Scientist: The target is the bacterial ribosome-associated translation inhibitor RaiA: MNIKLTARHFKARPDLQQFAADAVHSLRHVYDGILGADIVLEDETKMGVDKTAEISLFVNKDRLVAKERTDEFKKSIVGCVDKLERMLVKYKQKRHENRHHQKTEPQTGTIY

The starting nanobody, numbered sequentially, is: QVQLVETGGGLVQPGGSLRLSCTASGFTGDPRYATWYRQAPGKQRELVAVISLGLGITNYTDSVRGRFTISRDNTKNMVYLQMNSLKPEDTAVYYCNVNDSKSWGQGTQVTVSS

Predicted starting complex, target first:
């Protein structure tokens, strides 16, 4: 998938950028239909304690967005991907229910 | 009310190993991620490791990378920190947290000394 990362008000170290990308890539184990992702990391200059991660996943005709604000980018990224994993599970269930709901005849020969 | 209990600390020689355990209860929401912190005397509490409880994605502060491993057992509501190749600089009280709750446990003392 295509991943775009933007760092605002700070220069992100390569290991932080790689961690964010790898964390987003791990979501493909949940759902392999992710088309792309935008990662925005922002350091709030006023307080210095607000490390924000906002991650958008692009799926078929939809966008899933999570945002976490903590005192560490590592935690904010982990918090975002955990939220997105839960959203992807729900998204998959909606697709499964829609596929099952669209069937007009049950499969014959299946036991339970 | 969130309750956090850390165990497994002790006195160990340099190069030794310890395994810390964390139990957490009393959440008002779903547990999403867990952290280990440490605090040496006269120093600020610092992040050691973080884990996504759903995905198992981990990260570490630079000084422990490759030596410490955070893990979890969601069926037991347990979080662990395996600490290998311990150094005197790792001496601290270790604290866990879940979802960065405002509650803190008493911590567990790790002392690395010759």
């Amino acid at each position: 998938m295509n991943i775009k990362l933007t760092a605002r008000h700070f220069k992100a170290r390569p290991d932080l950028q790689q961690f964010a990308a790898d964390a987003v890539h791990s979501l493909r184990h949940v759902y392999d239909g992710i088309l792309g992702a935008d990662i925005v990391l922002e350091d709030e200059t006023k307080m210095g304690v607000d490390k924000t991660a906002e991650i958008s996943l692009f799926v078929n005709k939809d966008r899933l967005v999570a945002k976490e604000r903590t005192d560490e980018f590592k935690k904010s990224i982990v918090g975002c991907v955990d939220k997105l994993e839960r959203m992807l599970v729900k998204y998959k269930q909606k697709r499964h229910e829609n596929r099952h709901h669209q069937k007009t005849e049950p499969q014959t020969g299946t036991i339970y | 009310q969130v309750q956090l209990v850390e165990t497994g600390g002790g006195l160990v020689q340099p190069g030794g190993s310890l395994r810390l355990s964390c139990t957490a209860s009393g959440f008002t929401g779903d547990p999403r991620y867990a952290t280990w912190y440490r605090q040496a005397p006269g120093k600020q509490r610092e992040l050691v490791a973080v884990i996504s409880l759903g995905l198992g994605i981990t990260n570490y502060t630079d000084s422990v990378r490759g030596r410490f491993t955070i893990s979890r057992d969601n069926t037991k509501n347990m979080v662990y920190l395996q600490m290998n190749s311990l150094k005197p600089e790792d001496t601290a009280v270790y604290y866990c947290n879940v979802n960065d709750s405002k509650s803190w446990g008493q911590g567990t003392q790790v002392t690395v000394s010759s």

Colleague: Every structure and binding effect we discuss is predicted, not measured.

Scientist: What do S52P and L55Y do in CDR2? S52 grazes the target's V78 and D82, and L55 rests against its L27, V81 and E85.

Colleague: The mutant ranks far lower, with no reliable pose. Proline may distort the loop, or tyrosine may be too bulky.

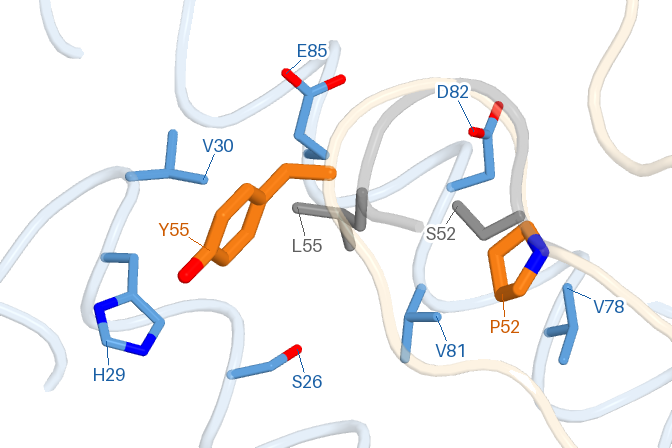
S52P and L55Y overlaid on the earlier pose near V78, V81 and E85, with old side chains gray, new ones orange and target residues blue. Each close-up shows one of several predicted models, with close polar atoms joined by dashes; the description keeps to bonds found in a majority of the models.

Scientist: And I51L with I57L? I51 brushes the target's V78, while I57 covers its F19, A23, S26 and V81.

Colleague: The calculation strongly disfavors them. L51 has no stable contact, and L57 keeps only A23 and S26. Thinner packing may contribute, but neither substitution is isolated.

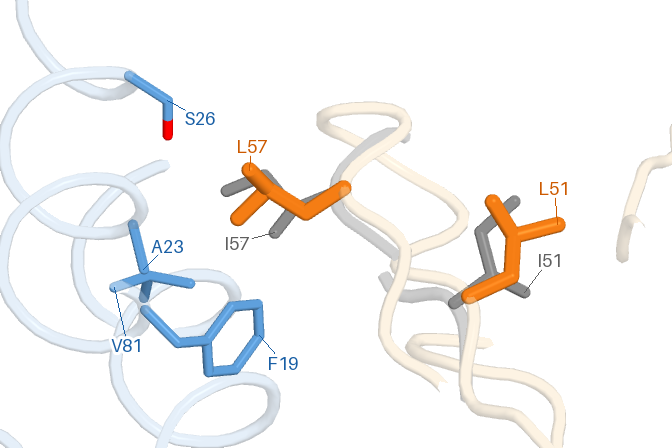
I51L and I57L with target F19, A23, S26 and V81.

Scientist: Consider Y33R, S52A and D100L. In CDR1, Y33 lies on the target's K75, V78 and G79. S52 makes glancing contact, and D100 in CDR3 pairs with target K75, close to D71.

Colleague: They are predicted to be highly deleterious. In a different pose, R33 pairs with the target's D82 and E85, A52 loses contact, and L100 meets K75 and V78. The new salt bridges apparently cannot offset the lost interactions.

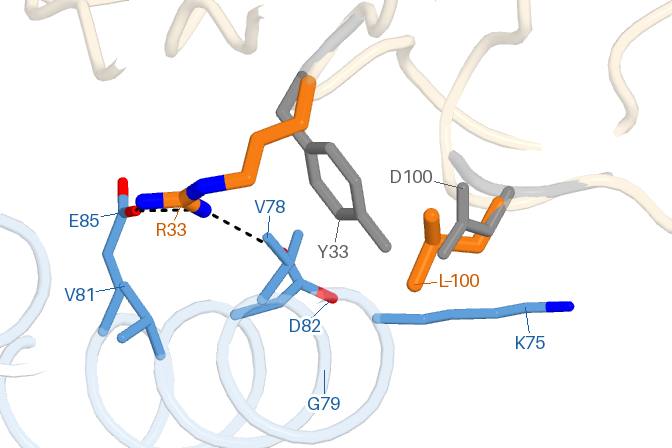
Y33R and D100L near target K75, D82 and E85, with the old binder overlaid on the new pose.

Scientist: What about I57V and D100G, shortening the residues that touch the target's F19 and K75, respectively?

Colleague: That ranks much lower, and no dependable pose emerges. Valine offers less nonpolar surface and glycine cannot form a salt bridge, so either could matter.

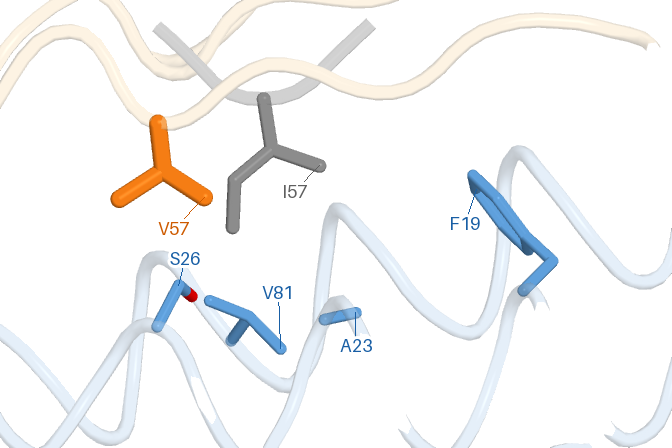
I57V with target F19, A23, S26 and V81.

Scientist: Suppose those same contacts are altered by I57L and D100N?

Colleague: The calculation favors this mutant, making it the current lead. L57 touches the target's F19 and A23, and N100 hydrogen-bonds to K75. The binder's Y33, Y37 and N97 gain hydrogen bonds to E68, D71 and K75, respectively. An amide may help by holding K75 without repelling D71, though the credit is shared.

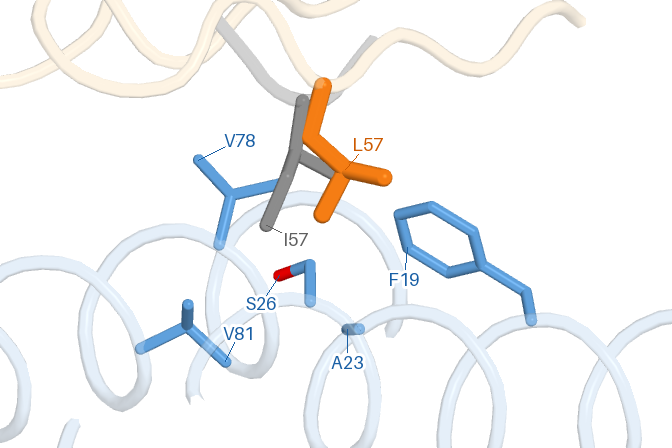
I57L with target F19, A23, S26 and V81.

Scientist: How do D30Y and Y33S fare on that lead? D30 pairs with the target's R86, and Y33 bonds to E68 while covering K75, V78 and G79.

Colleague: They rank far lower. Y30 leans on R86 without the salt bridge, and S33 only skims V78 and D82. Losing the ring's broad packing is a plausible cost.

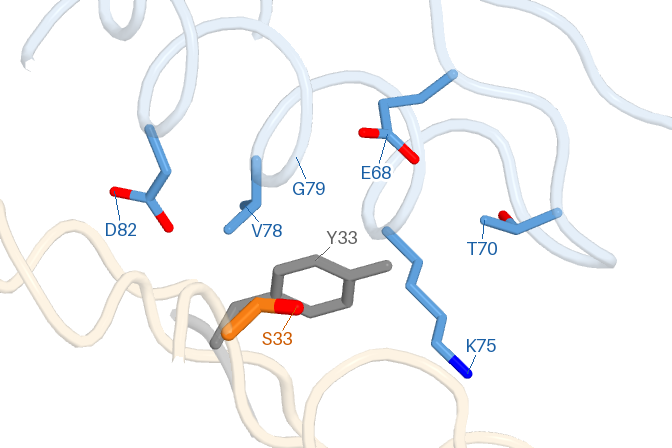
Y33S with target E68, K75, V78 and G79.

Scientist: Take Y33R, T35I and S52F. Y33 covers that same patch, T35 touches the target's K75, and S52 grazes its V78.

Colleague: The combination is predicted to be deleterious. The pose shifts: R33 pairs with the target's D82 and E85, I35 meets V78, and F52 reaches A23 and S26. The binder's D30 and R32 lose salt bridges, so the new contacts seem to displace useful ones.

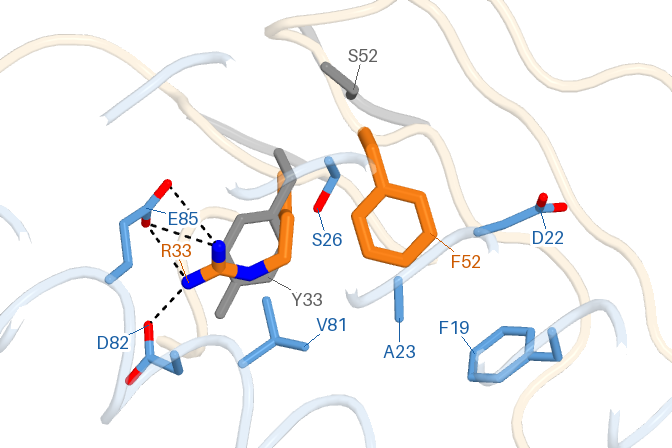
Y33R and S52F near target A23, S26, D82 and E85, with the old binder overlaid on the new pose.

Scientist: What of D30S and L57I? D30 pairs with the target's R86, and L57 sits on its F19 and A23.

Colleague: The prediction is neutral, so the lead stays. S30 hardly reaches R86, while I57 adds S26. The salt bridge looks dispensable, and either nonpolar isomer seems to fit this pose.

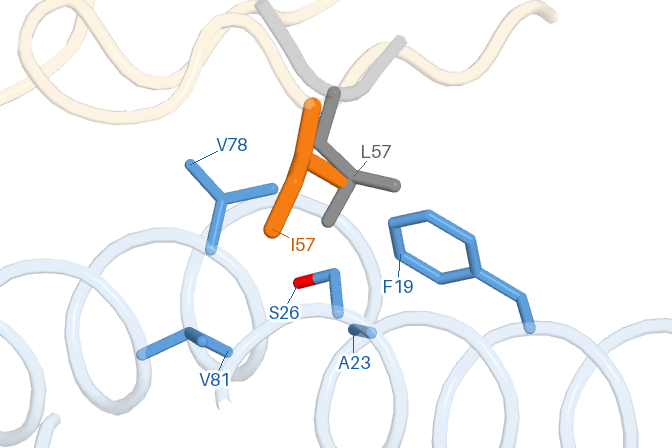
L57I with target F19, A23 and S26.

Scientist: And P31I with N97D? P31 brushes the target's R86, and N97 in CDR3 hydrogen-bonds to its K75.

Colleague: They rank about level and are not kept. I31 makes no lasting contact. D97 forms a salt bridge with K75, but the binder's D30 and R32 lose theirs, which may cancel the gain.

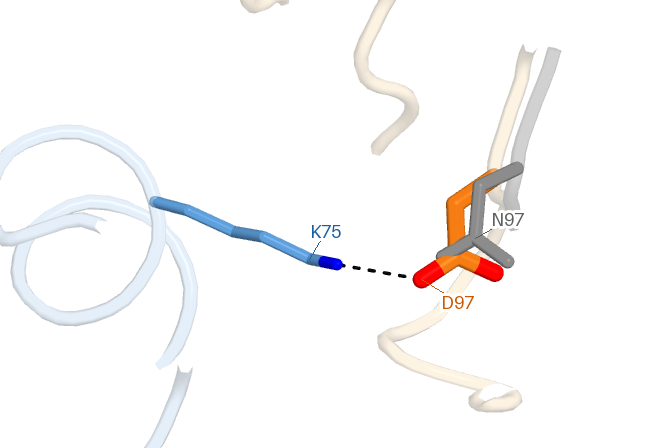
N97D with target K75.

Scientist: How about S52T, T58A and N99E? S52 and T58 graze the target's V78 and F19, respectively, and N99 has no consistent contact.

Colleague: This mutant ranks far higher and becomes the current lead. In a shifted pose, T52 nestles against the target's V81, D82 and E85, hydrogen-bonding to E85. A58 skims S26, and E99 stays uninvolved. Threonine's methyl and hydroxyl plausibly suit this mixed nonpolar and acidic patch, though all three substitutions arrive together.

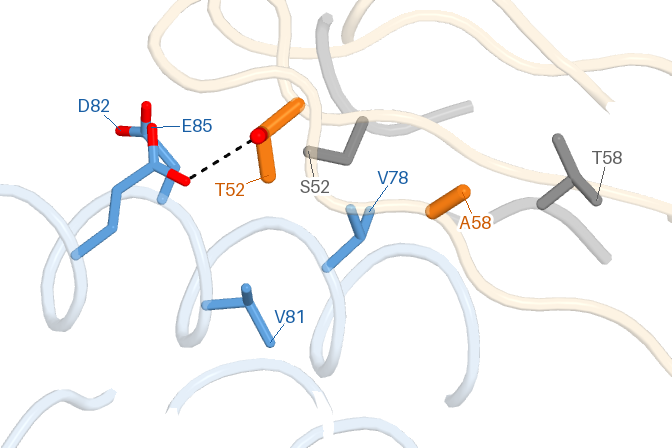
S52T and T58A with target V81, D82 and E85.

Scientist: From there, what about V50L, L55I and L57E? V50 touches the target's F19 and V78, L55 its V30 and E85, and L57 its S26, L27, V30 and V81.

Colleague: They are heavily disfavored, and the pose is uncertain. Placing a charge against that largely nonpolar helical surface is one likely penalty.

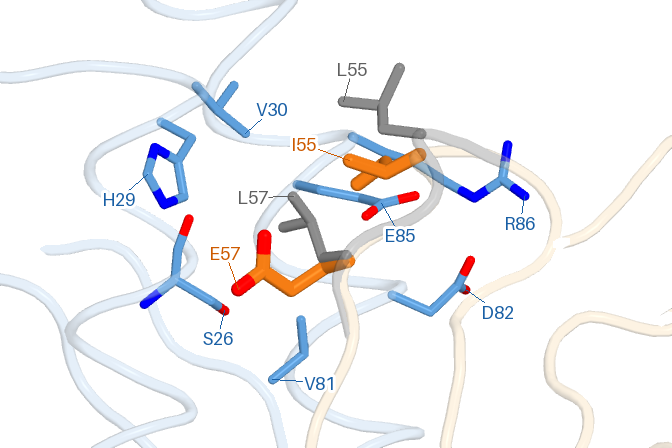
L55I and L57E overlaid on the earlier pose near target S26, V30, V81 and E85.

Scientist: And Y33E with L57F? Y33 still covers the target's K75, V78 and G79, and L57 its patch around V30.

Colleague: The calculation strongly disfavors them, giving no trustworthy pose. Glutamate sacrifices the ring near an acidic region, and phenylalanine may crowd the helices.

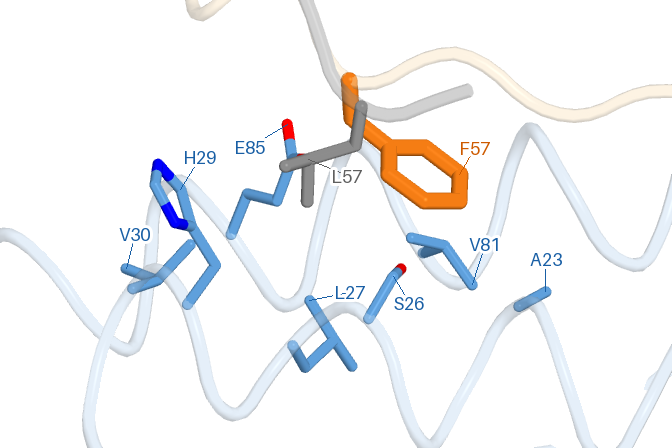
L57F with target S26, L27, V30 and V81.

Scientist: What happens with T52S and G54N? T52 holds the target's V81, D82 and E85, while G54 just reaches E85.

Colleague: The ranking falls sharply and the pose moves. N54 hydrogen-bonds to the target's D82, but S52 merely brushes V78 and D82. That suggests threonine's methyl matters, although replacing a flexible glycine could also hurt.

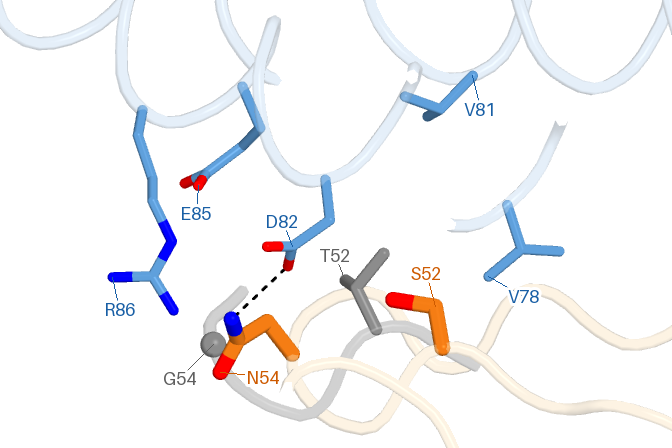
T52S and G54N with target V78, D82 and E85.

Scientist: Consider Y33F and N100D. Y33 lies on the target's K75, V78 and G79, and N100 now has no stable contact.

Colleague: They are predicted to be neutral, leaving the lead unchanged. F33 keeps the same packing, suggesting the ring matters more than the hydroxyl. D100 pairs with K75 but approaches D71, perhaps balancing attraction and repulsion.

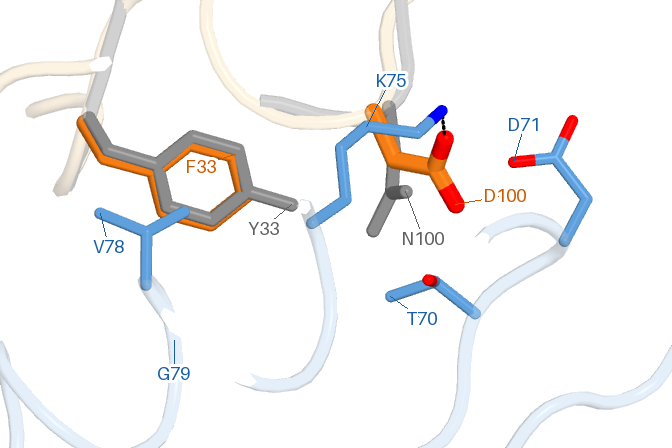
Y33F and N100D with target D71, K75, V78 and G79.

Scientist: What about I51T and N59T? I51 grazes the target's V78, and N59 touches its F19, hydrogen-bonding to the backbone.

Colleague: The mutant ranks lower. T51 loses contact, and T59 meets F19, D22 and A23 without that bond. The binder's T52 and L57 also come off V81, so CDR2 may be seated less well.

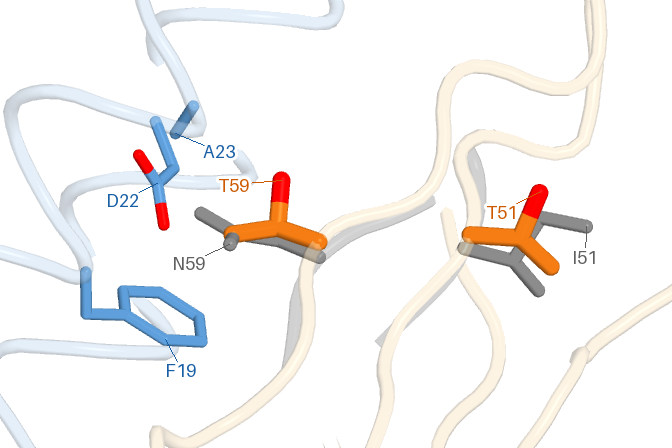
I51T and N59T with target F19, D22 and A23.

Scientist: And Y33E with L55F? Y33 covers the target's K75, V78 and G79, and L55 touches its V30 and E85, with a backbone hydrogen bond to E85.

Colleague: They are predicted to be very deleterious, with no credible pose. Losing the ring at 33 is again suspect, so phenylalanine's effect is unclear.

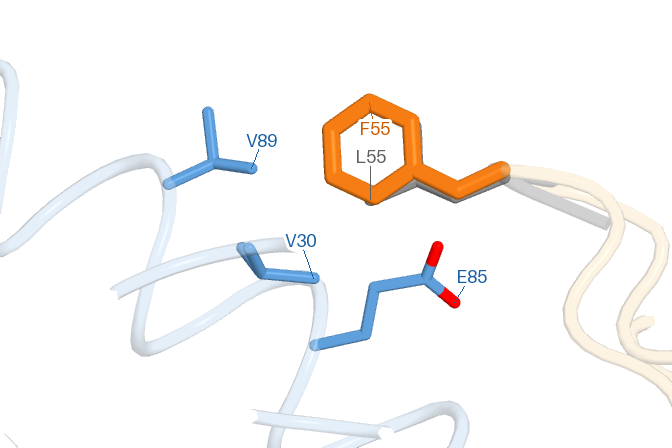
L55F with target V30, E85 and V89.

Scientist: How do T52A, L57I and N100Y fare? T52 bonds to the target's E85, L57 spans S26, L27, V30 and V81, and N100 is free.

Colleague: They rank far lower. A52 only skims the target's V78, I57 grazes S26 and V81, and Y100 finds no partner. Since isoleucine is tolerated in the earlier pose, losing threonine is the likelier cause.

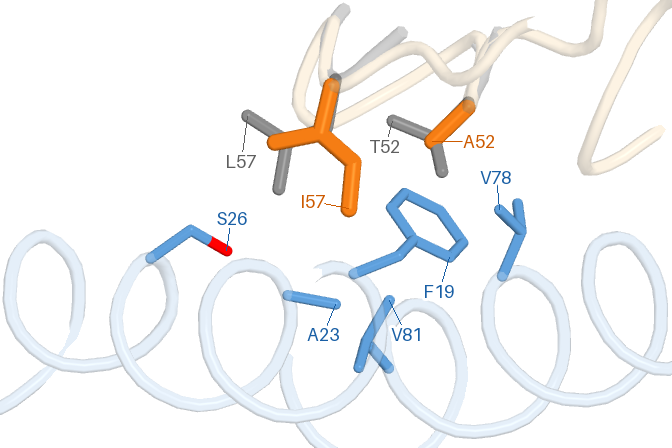
T52A and L57I near target S26, V78 and V81, with the old binder overlaid on the new pose.

Scientist: Which design comes out best?

Colleague: The one carrying S52T, I57L, T58A, N99E and D100N, which ranks far above the start and has a confidently predicted interface: QVQLVETGGGLVQPGGSLRLSCTASGFTGDPRYATWYRQAPGKQRELVAVITLGLGLANYTDSVRGRFTISRDNTKNMVYLQMNSLKPEDTAVYYCNVENSKSWGQGTQVTVSS

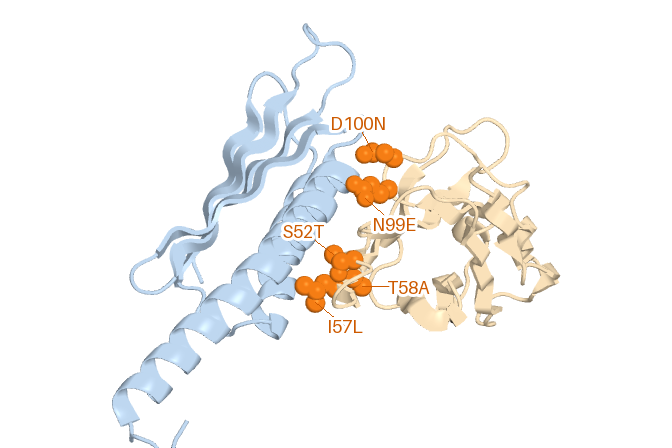
The final complex, with the target pale blue, the binder pale orange and changed side chains as orange spheres.

Scientist: So what does RaiA want from a binder?

Colleague: The predictions favor nonpolar packing on its helices, edged by polar bonds. That means an aromatic ring at binder position 33 over the target's K75, V78 and G79, and threonine at 52 against V81, D82 and E85. Leucines at 55 and 57 cover the surface around target V30, while the binder's V50 and N59 hold F19. At the rim, binder R32 pairs with E68 and D82, and R65 with D22.

The calculation disfavors mutants that put small or charged residues at 33, replace threonine at 52 with serine or alanine, enlarge 55 or 57 to an aromatic, or charge 57. Extra salt bridges to the target's K75 bring no clear gain. Because the substitutions come in groups, each single-position preference remains an inference.